The starting design was a 65-residue minibinder directed at 2,3-bisphosphoglycerate-dependent phosphoglycerate mutase. Its second and third helices lay against a largely hydrophobic patch formed by a target helix and the neighboring loop and strand. All structures and outcomes described here are model predictions, and experiments might show different effects on binding.

Target sequence: MLRLMLLRHAKSDWNDEGVHDHDRSLNSSGWKAAARVGAHIHQHKLHPKLILCSTALRTRQTLMEIMPYLRCDTRIQLLRDLYNSSDADYIDTIRAFGGGYDTALVIGHNTAIQDTALELTGKGNPEYMQQMQSKFPTSALAMIDFEEHRWSEIERRKGRIVSFFQPRHLQAVSGS

Starting binder sequence: MTKEEVLELLEQGLDVFVKENGGQFILGFKLGVKILKALFPEESDEEIEKEVKKIMDKVFDKWEV

Here is the predicted structure of the unmutated complex.
């Protein structure tokens, strides 16, 4: 059994000019949401053995806020191919870099993250599938299990959605 | 040494540590926290972690480029 977790980076700041998209940073609500994702991973013992993270600043900062909640033996790879890439590129990357790790976390961007989650999922709780289809907000975390034993063998529609975690931002939570 | 000089030295040390240890970023982060807590015991845990996160972000930036 393989476990794939797909995380869309936390909410980023609107930089007016002089900042390339790759270098946009998280805003204050984004930092709080990333911390909640980290706490969720720790509380539910969802410790990834491998993290594949886009090179963009906002994905790296999301990872940075999660790090206090992670095990020291988690391997991290920063991959440019997860920036400005399609769901097919994400699936190819997962197949190629998943290695012998049974649990992987991908930190990336929409729409590729949402499209990857939908492309790989063919079963599971229909409520989670509907939520994921409707919207994949920043800091949302999809957990998808596969019966395959090697990442190179995962196929479209063979994944089972186990959970779809969303920070409180989807409930129009006031404040800062 | 000033705090700024300590932080610059820590950045250099963690950059080398991560590179020589196969990208063990999480271990580097936790080591940095232990070091800064020892050197600045009056600072809150939150401030120490914030400083080390900034350092590790710079280490990430150098790693991939």
């Amino acid at each position: 059994m393989l476990r794939l977790m797909l995380l869309r980076h936390a909410k980023s700041d609107w930089n007016d000019e002089g900042v390339h998209d790759h270098d946009r940073s998280l805003n204050s609500s984004g930092w709080k949401a990333a911390a909640r994702v980290g706490a969720h991973i720790h509380q539910h013992k969802l410790h990834p053995k491998l993290i594949l993270c886009s090179t963009a600043l906002r994905t790296r900062q999301t990872l940075m806020e999660i790090m206090p909640y992670l095990r020291c033996d988690t391997r991290i790879q920063l991959l440019r191919d997860l920036y400005n890439s399609s769901d097919a590129d994400y699936i190819d990357t997962i197949r190629a870099f998943g290695g012998g790790y049974d649990t992987a976390l991908v930190i990336g961007h929409n729409t590729a993250i949402q499209d990857t989650a939908l492309e790989l999922t063919g079963k599971g709780n229909p409520e989670y599938m509907q939520q994921m289809q409707s919207k994949f907000p920043t800091s949302a975390l999809a957990m998808i299990d596969f019966e395959e034993h090697r990442w190179s063998e995962i196929e479209r529609r063979k994944g089972r959605i186990v959970s779809f975690f969303q920070p409180r931002h989807l409930q129009a939570v006031s404040g800062s | 040494m000033t705090k700024e000089e300590v932080l610059e030295l820590l950045e250099q040390g963690l950059d080398v540590f991560v590179k020589e240890n196969g990208g063990q970023f999480i271990l580097g982060f936790k080591l940095g926290v232990k070091i800064l807590k020892a050197l600045f015991p009056e600072e809150s845990d939150e401030e120490i972690e914030k400083e080390v996160k900034k350092i590790m972000d710079k280490v990430f930036d150098k790693w991939e480029v």

From binder helix 2, F25, I26 and F29 gathered around target M67. I26 also reached target L70, C72, T74 and I76, while binder K30 hydrogen-bonded to the backbone of target L70. From helix 3, F60 rested against target R60, L63, M64, M67 and L78. Salt bridges joined binder K53 to target E65, and binder D57 and D61 to target R60.

Each candidate was made from the best design so far, called the parent. Residues belong to the binder unless marked as the target's.

## Candidate 1

G13A in helix 1, I55V and E64F in helix 3, and V65Q at the C-terminus replaced residues with no lasting target contact. The predicted affinity conferred by these mutations exceeded that of the starting design, and the candidate became the parent.

F64 packed against target H22, T55, R60 and R80, and its backbone hydrogen-bonded to target R80. The other new residues stayed clear of the target, so the ring, covering previously unused surface, was the likeliest source of the gain.

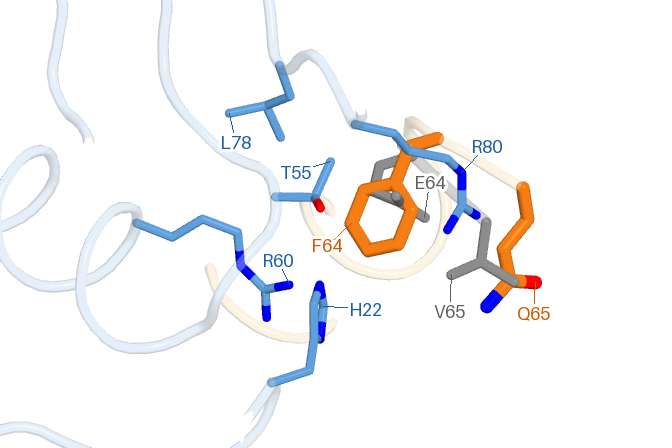
E64F and V65Q near target H22, T55, R60 and R80, with old side chains gray, new ones orange and target residues blue. Dashes in these pictures mark polar contacts in a single prediction; only those that persist from model to model count as bonds in the text.

## Candidate 2

G22Y changed a loop residue that grazed target I76. In helix 3, D57F replaced an aspartate near target R60, while F60V and F64Q removed the rings lying against target M67 and T55, respectively. Grafting these onto the parent greatly loosened its predicted grip.

No reliable binding pose emerged. Losing both rings probably stripped away much of the hydrophobic interface, although the other mutations may have contributed.

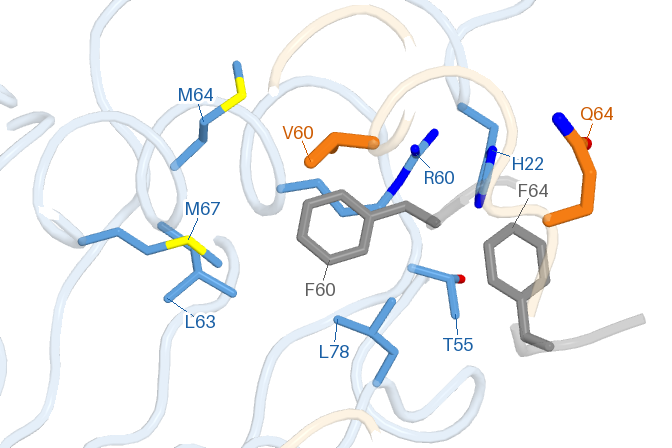
F60V and F64Q with target T55, R60, M64, M67 and L78.

## Candidate 3

F25N removed a helix 2 ring that touched target M67, and F64L replaced the ring beside target H22, T55, R60 and R80. With these introduced, binding was predicted to weaken.

N25 made no stable contact. L64 reached target T55, R60 and L78 but lost target H22 and R80, suggesting that leucine covered this site less well than a broad, flat ring. The cost could not be divided between the mutations.

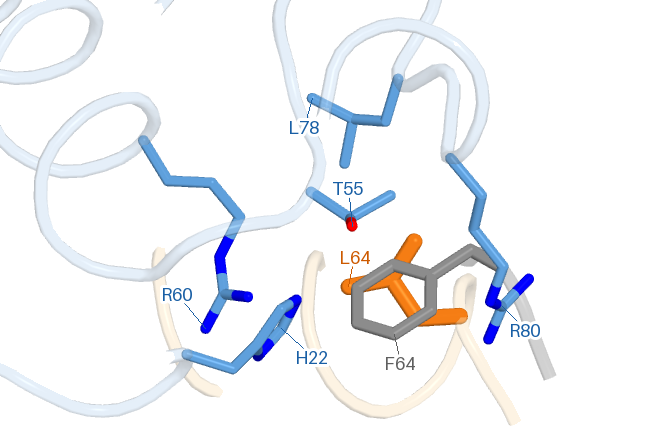
F64L among target H22, T55, R60, L78 and R80.

## Candidate 4

Q24E charged a loop residue with no steady target contact, and D61E lengthened a helix 3 side chain paired with target R60. The computed affinity far exceeded the parent's, and both mutations were carried forward.

E24 formed a salt bridge with target R75, while E61 preserved the existing one with target R60. F25 shifted toward target I76, and the backbone of Q65 bonded to that of target L78. The new charge pair plausibly helped anchor the loop, though neither mutation was tested alone.

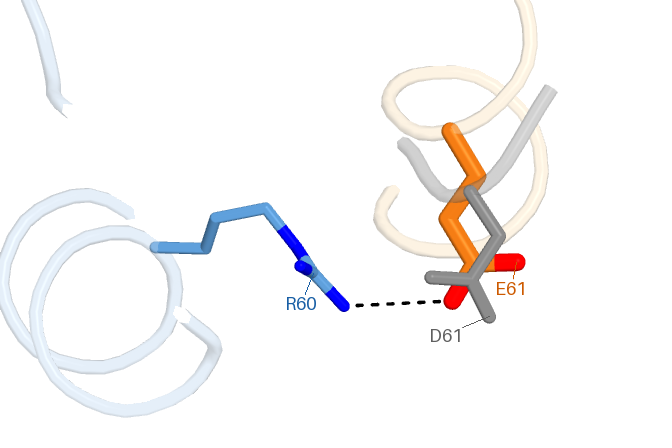
D61E beside target R60.

## Candidate 5

I26M altered the residue nestled among target M67, L70, C72, T74 and I76, and E49L replaced a helix 3 glutamate that brushed target P68. Adding the pair left the modelled grip essentially unchanged, and the parent was retained.

M26 reached the same neighbors as isoleucine, and L49 still only skimmed target P68. The hydrophobic hollow apparently accommodated a flexible, unbranched side chain about as well as a branched one.

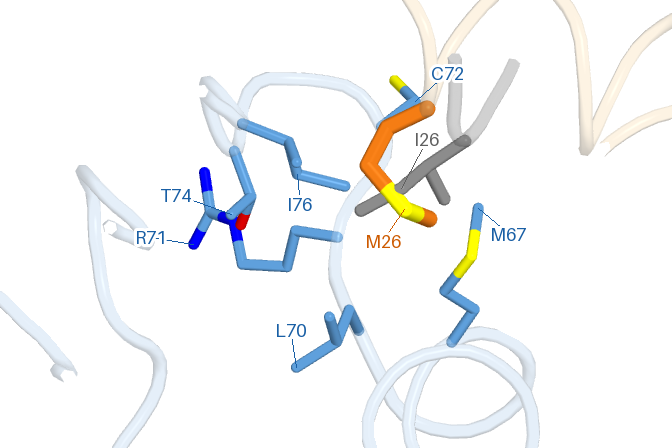
I26M among target M67, L70, C72, T74 and I76.

## Candidate 6

G22S changed the glycine near target R75, and F29L the ring on target M67 and P68. F64L replaced the ring spanning target T55, R60, L78 and R80, and Q65H the terminal residue bonded to the target backbone at L78 and R80. With all four introduced, binding was expected to weaken sharply.

L29 lost target P68, L64 kept only target T55 and L78, and neither S22 nor H65 held a contact. Packing thinned on both helices, which probably explained the decline.

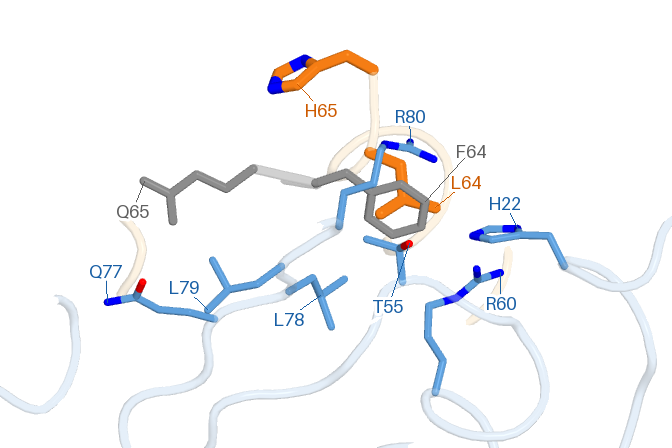
F64L and Q65H near target T55, R60, L78, L79 and R80.

## Candidate 7

I26L and L27K changed neighbors that both touched target C72, the first from within the hollow. F64E and Q65P changed the residues lying along target L78 and R80. The predicted affinity fell far below the parent's.

The model could not place this binder with confidence. Glutamate could hardly reproduce the ring's packing, and proline lacks a backbone hydrogen-bond donor, so the C-terminal attachment may have failed.

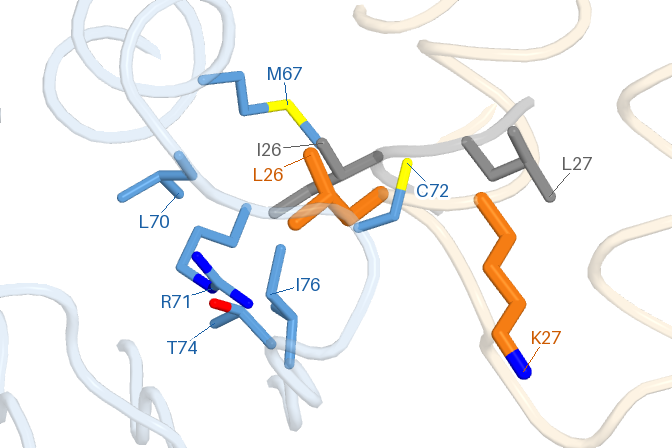
I26L and L27K near target M67, L70, C72, T74 and I76.

## Candidate 8

K30F replaced the lysine bonded to the backbone of target L70, and D57E lengthened a partner of target R60. F60I replaced the ring on target L63, M64, M67 and L78, and Q65M the residue beside target L79. Grafting these onto the parent severely loosened its computed grip.

F30 packed against the target loop but could not donate the hydrogen bond. E57 lost the salt bridge, I60 reached only target M64 and L78, and M65 disengaged. Lost polar bonds and a smaller central side chain probably shared the blame.

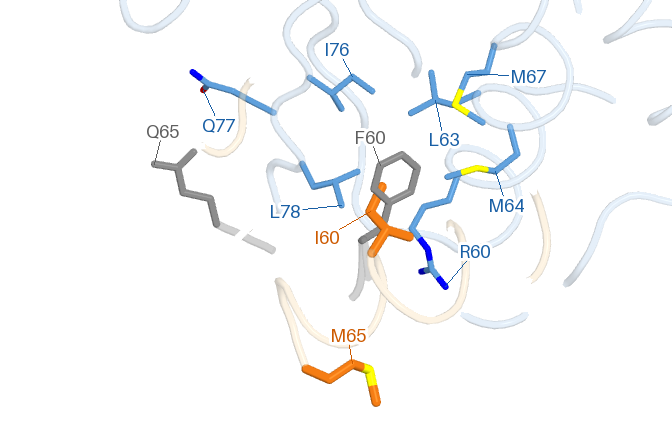
F60I and Q65M with target L63, M64, M67 and L78.

## Candidate 9

L27V shortened a side chain touching target C72, and F64Q replaced the ring on target T55, R60, L78 and R80. With these introduced, predicted binding became much weaker.

V27 still touched target C72, whereas Q64 retained only target T55 and lost the backbone bond to target R80. This contrast pointed to the missing ring as the main cause.

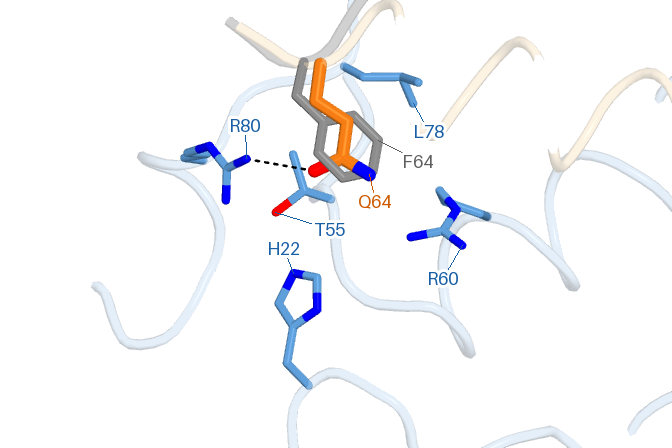
F64Q near target H22, T55, R60, L78 and R80.

## Candidate 10

F60S put a small polar residue in place of the ring on target L63, M64, M67 and L78, and E61D shortened a partner of target R60. The modelled affinity trailed the parent's by a wide margin.

No dependable pose was found. Aspartate at 61 had formed the salt bridge in earlier designs, so the likelier culprit was serine, which would leave the central hydrophobic patch uncovered.

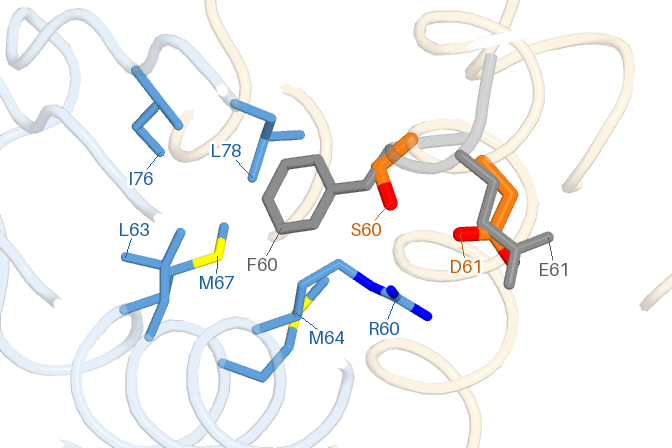
F60S and E61D overlaid on the parent's pose, with target R60, L63, M64, M67 and L78.

## Candidate 11

I26A truncated the side chain in the hollow, L27K changed its neighbor on target C72, and F64E and Q65P again altered the end lying along target L78 and R80. Together they greatly loosened the predicted grip.

A26 and K27 made only glancing contact, and E64 and P65 nothing lasting. Alanine was presumably too small for the hollow, but candidate 7 had also fared badly with leucine there, implicating the shared mutations too.

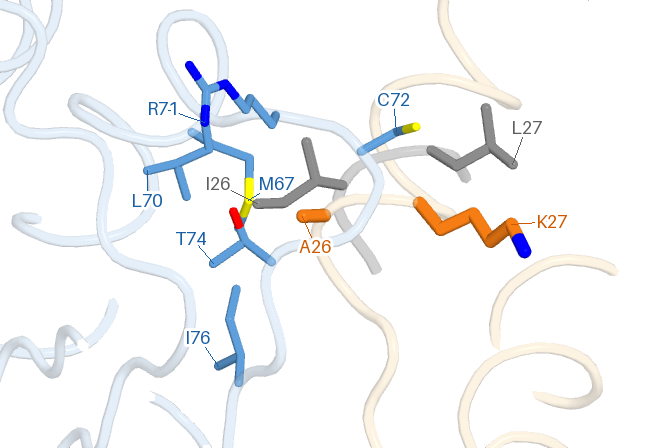
I26A and L27K near target M67, L70, C72, T74 and I76.

## Candidate 12

I26M in the hollow and E49L near target P68 were combined with L27K beside target C72 and L39I, a helix 2 position away from the target. With these introduced, binding was predicted to improve, and this candidate became the parent.

M26 and K27 preserved their predecessors' contacts, and L49 now packed against target P68. The backbone of G23 bonded to target R75 and F64 regained target H22, although Q65 let go. Since I26M and E49L together had been neutral, L27K, L39I or both apparently tipped the balance, perhaps by adjusting how the helices sat.

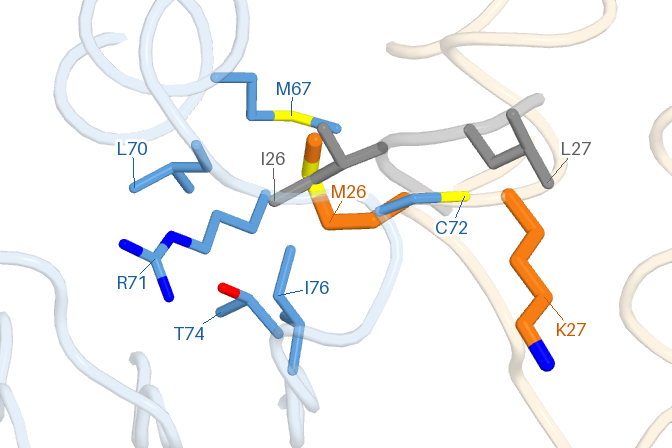
I26M and L27K with target M67, L70, C72, T74 and I76.

## Candidate 13

E24L removed the charge paired with target R75. K53R replaced a helix 3 lysine that paired with target E65 and lay across target M64 and P68. The computed affinity was far lower than the parent's.

L24 made no steady contact, and the backbones of G22 and G23 lost their bonds to target R75. R53 kept the salt bridge but not the packing. Release of the loop and a poorer fit at 53 could each have contributed.

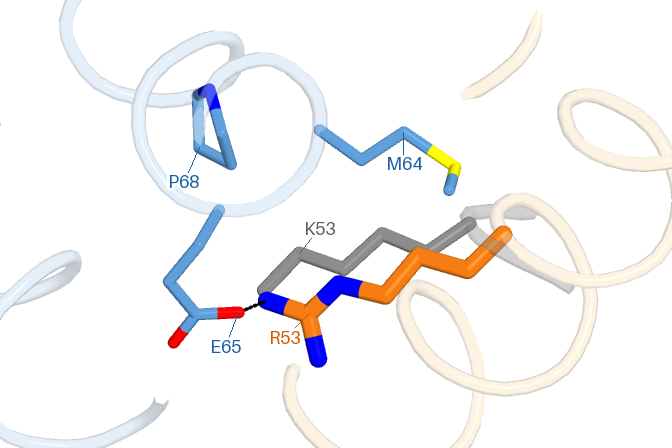
K53R beside target M64, E65 and P68.

## Candidate 14

G23W enlarged a loop glycine whose backbone bonded to target R75, and F25M replaced the ring on target I76. Grafting the pair onto the parent substantially loosened its modelled grip.

W23 leaned on target R75 and M25 still touched target I76, but the backbone bonds from positions 22 and 23 disappeared. Glycine permits backbone angles that other residues disfavor, so tryptophan may have distorted the loop.

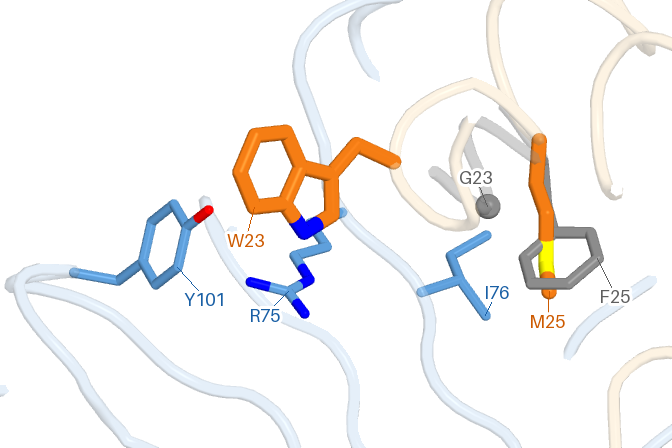
G23W and F25M with target R75, I76 and Y101, showing the parent overlaid on the candidate's pose.

## Candidate 15

G23Q and F25V changed the residues at target R75 and I76. K53L removed the partner of target E65, and F64Y added a hydroxyl to the ring on target H22, T55 and R60. With these introduced, a large loss of binding was predicted.

Q23 touched target R75, but the loop's hydrogen bonds and salt bridge to it vanished. V25 disengaged, and L53 kept only target M64. Y64 preserved the ring's packing and hydrogen-bonded to target R60, though not to target R80, so the damage probably lay mostly elsewhere.

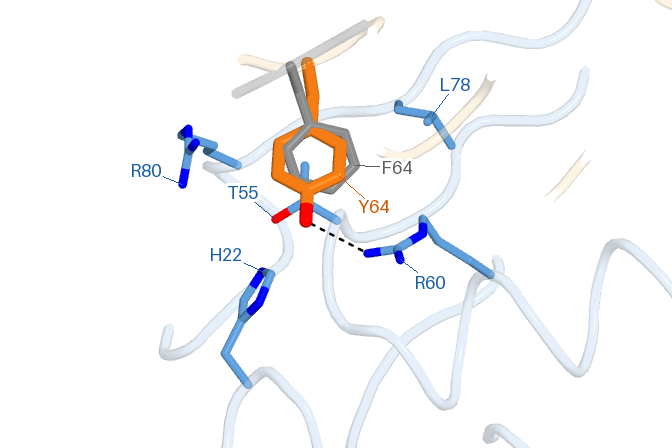
F64Y among target H22, T55, R60, L78 and R80.

## Candidate 16

M26L changed the occupant of the hollow. L49E, E61D and F64E restored starting residues at positions that packed on target P68, grazed target R60 and covered target H22, T55 and R60, respectively. The expected affinity fell far short of the parent's.

The complex had no credible pose. Loss of F64 again seemed a likely cause, but leucine at 26, also present in the unplaced candidate 7, could not be excluded.

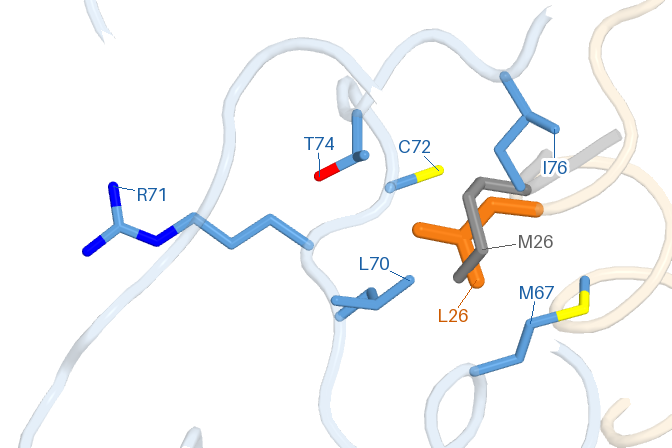
M26L overlaid on the parent's pose, with target M67, L70, C72, T74 and I76.

## Candidate 17

K50R and E51D changed helix 3 residues that had no persistent target contact. Adding them left the predicted grip about the same, and the parent stood.

Neither new side chain engaged the target, and both kept their charge, so there was presumably little to gain or lose.

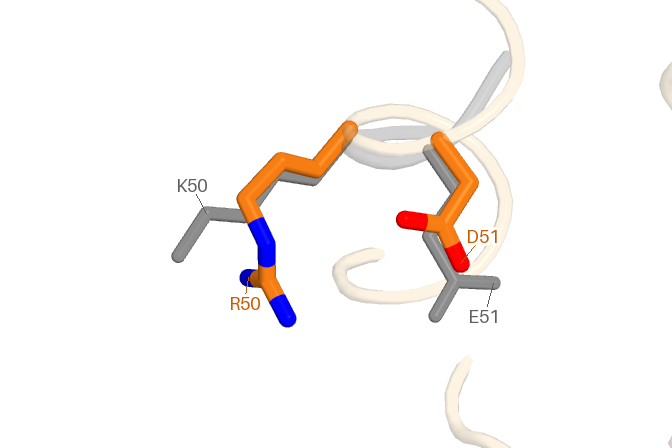
K50R and E51D, with no target residue near enough to be drawn.

## Candidate 18

E24I and F25L replaced the partners of target R75 and I76. K30Y replaced the lysine bonded to the backbone of target L70, and L49Y the leucine on target P68. With these introduced, binding was predicted to stay about the same, so the parent was kept.

I24 packed on target I76 and bonded to its backbone, while L25 moved to target R75. Y30 hydrogen-bonded to the target backbone at M67, P68 and L70, and Y49 stayed on target P68. New backbone pairing, including M26 with target T74 and K27 with target C72, may have offset the lost salt bridge.

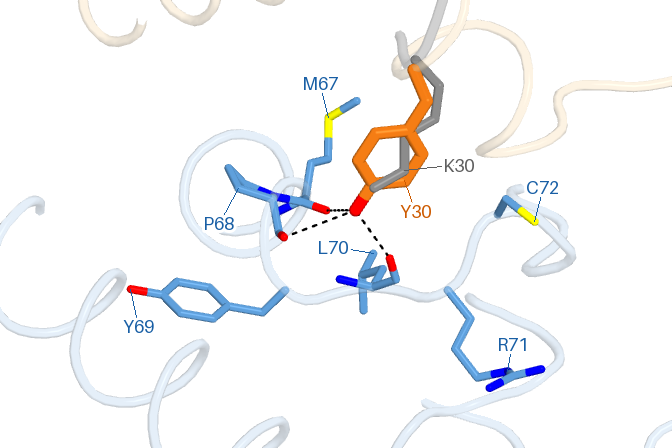
K30Y beside target M67, P68, L70 and C72.

## The resulting design

The best design was candidate 12, which carried G13A, Q24E, I26M, L27K, L39I, E49L, I55V, D61E, E64F and V65Q. Its interface was modelled with confidence, and its predicted binding far surpassed that of the starting design.

Final binder sequence: MTKEEVLELLEQALDVFVKENGGEFMKGFKLGVKILKAIFPEESDEEILKEVKKVMDKVFEKWFQ

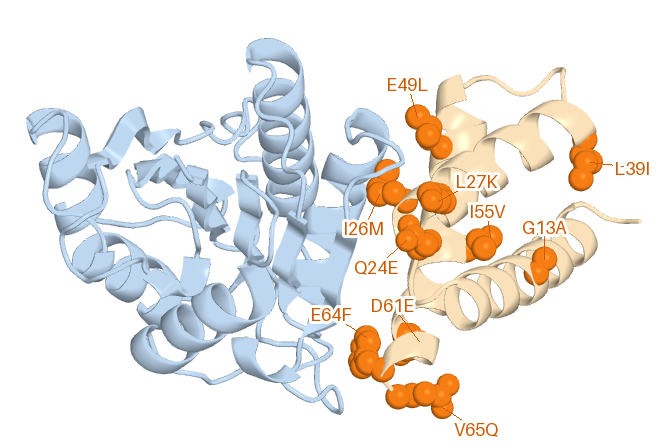
The whole final complex, with the target pale blue, the binder pale orange and side chains that differ from the start as orange spheres.

## What the predictions favored

The predictions favored a hydrophobic core built on F60, over target L63, M64, M67 and L78, and F64, against target H22, T55 and R60. Methionine or isoleucine suited position 26 in the hollow beside target L70 and I76, flanked by F25 and F29, with L49 on target P68.

Around that core, they favored K53 opposite target E65, D57 opposite target R60, and a side-chain hydrogen-bond donor at 30, lysine or possibly tyrosine, for the target's loop backbone. Target R75 was well served by glycines at 22 and 23 and glutamate at 24, although the salt bridge proved dispensable when backbone pairing took its place.

The changes to avoid were smaller or nonaromatic residues at 60 and 64, truncation at 26, bulk at 23 and replacement of K53. Each appeared only in candidates with weaker predicted binding, though always alongside other mutations, so their individual costs remained inferences.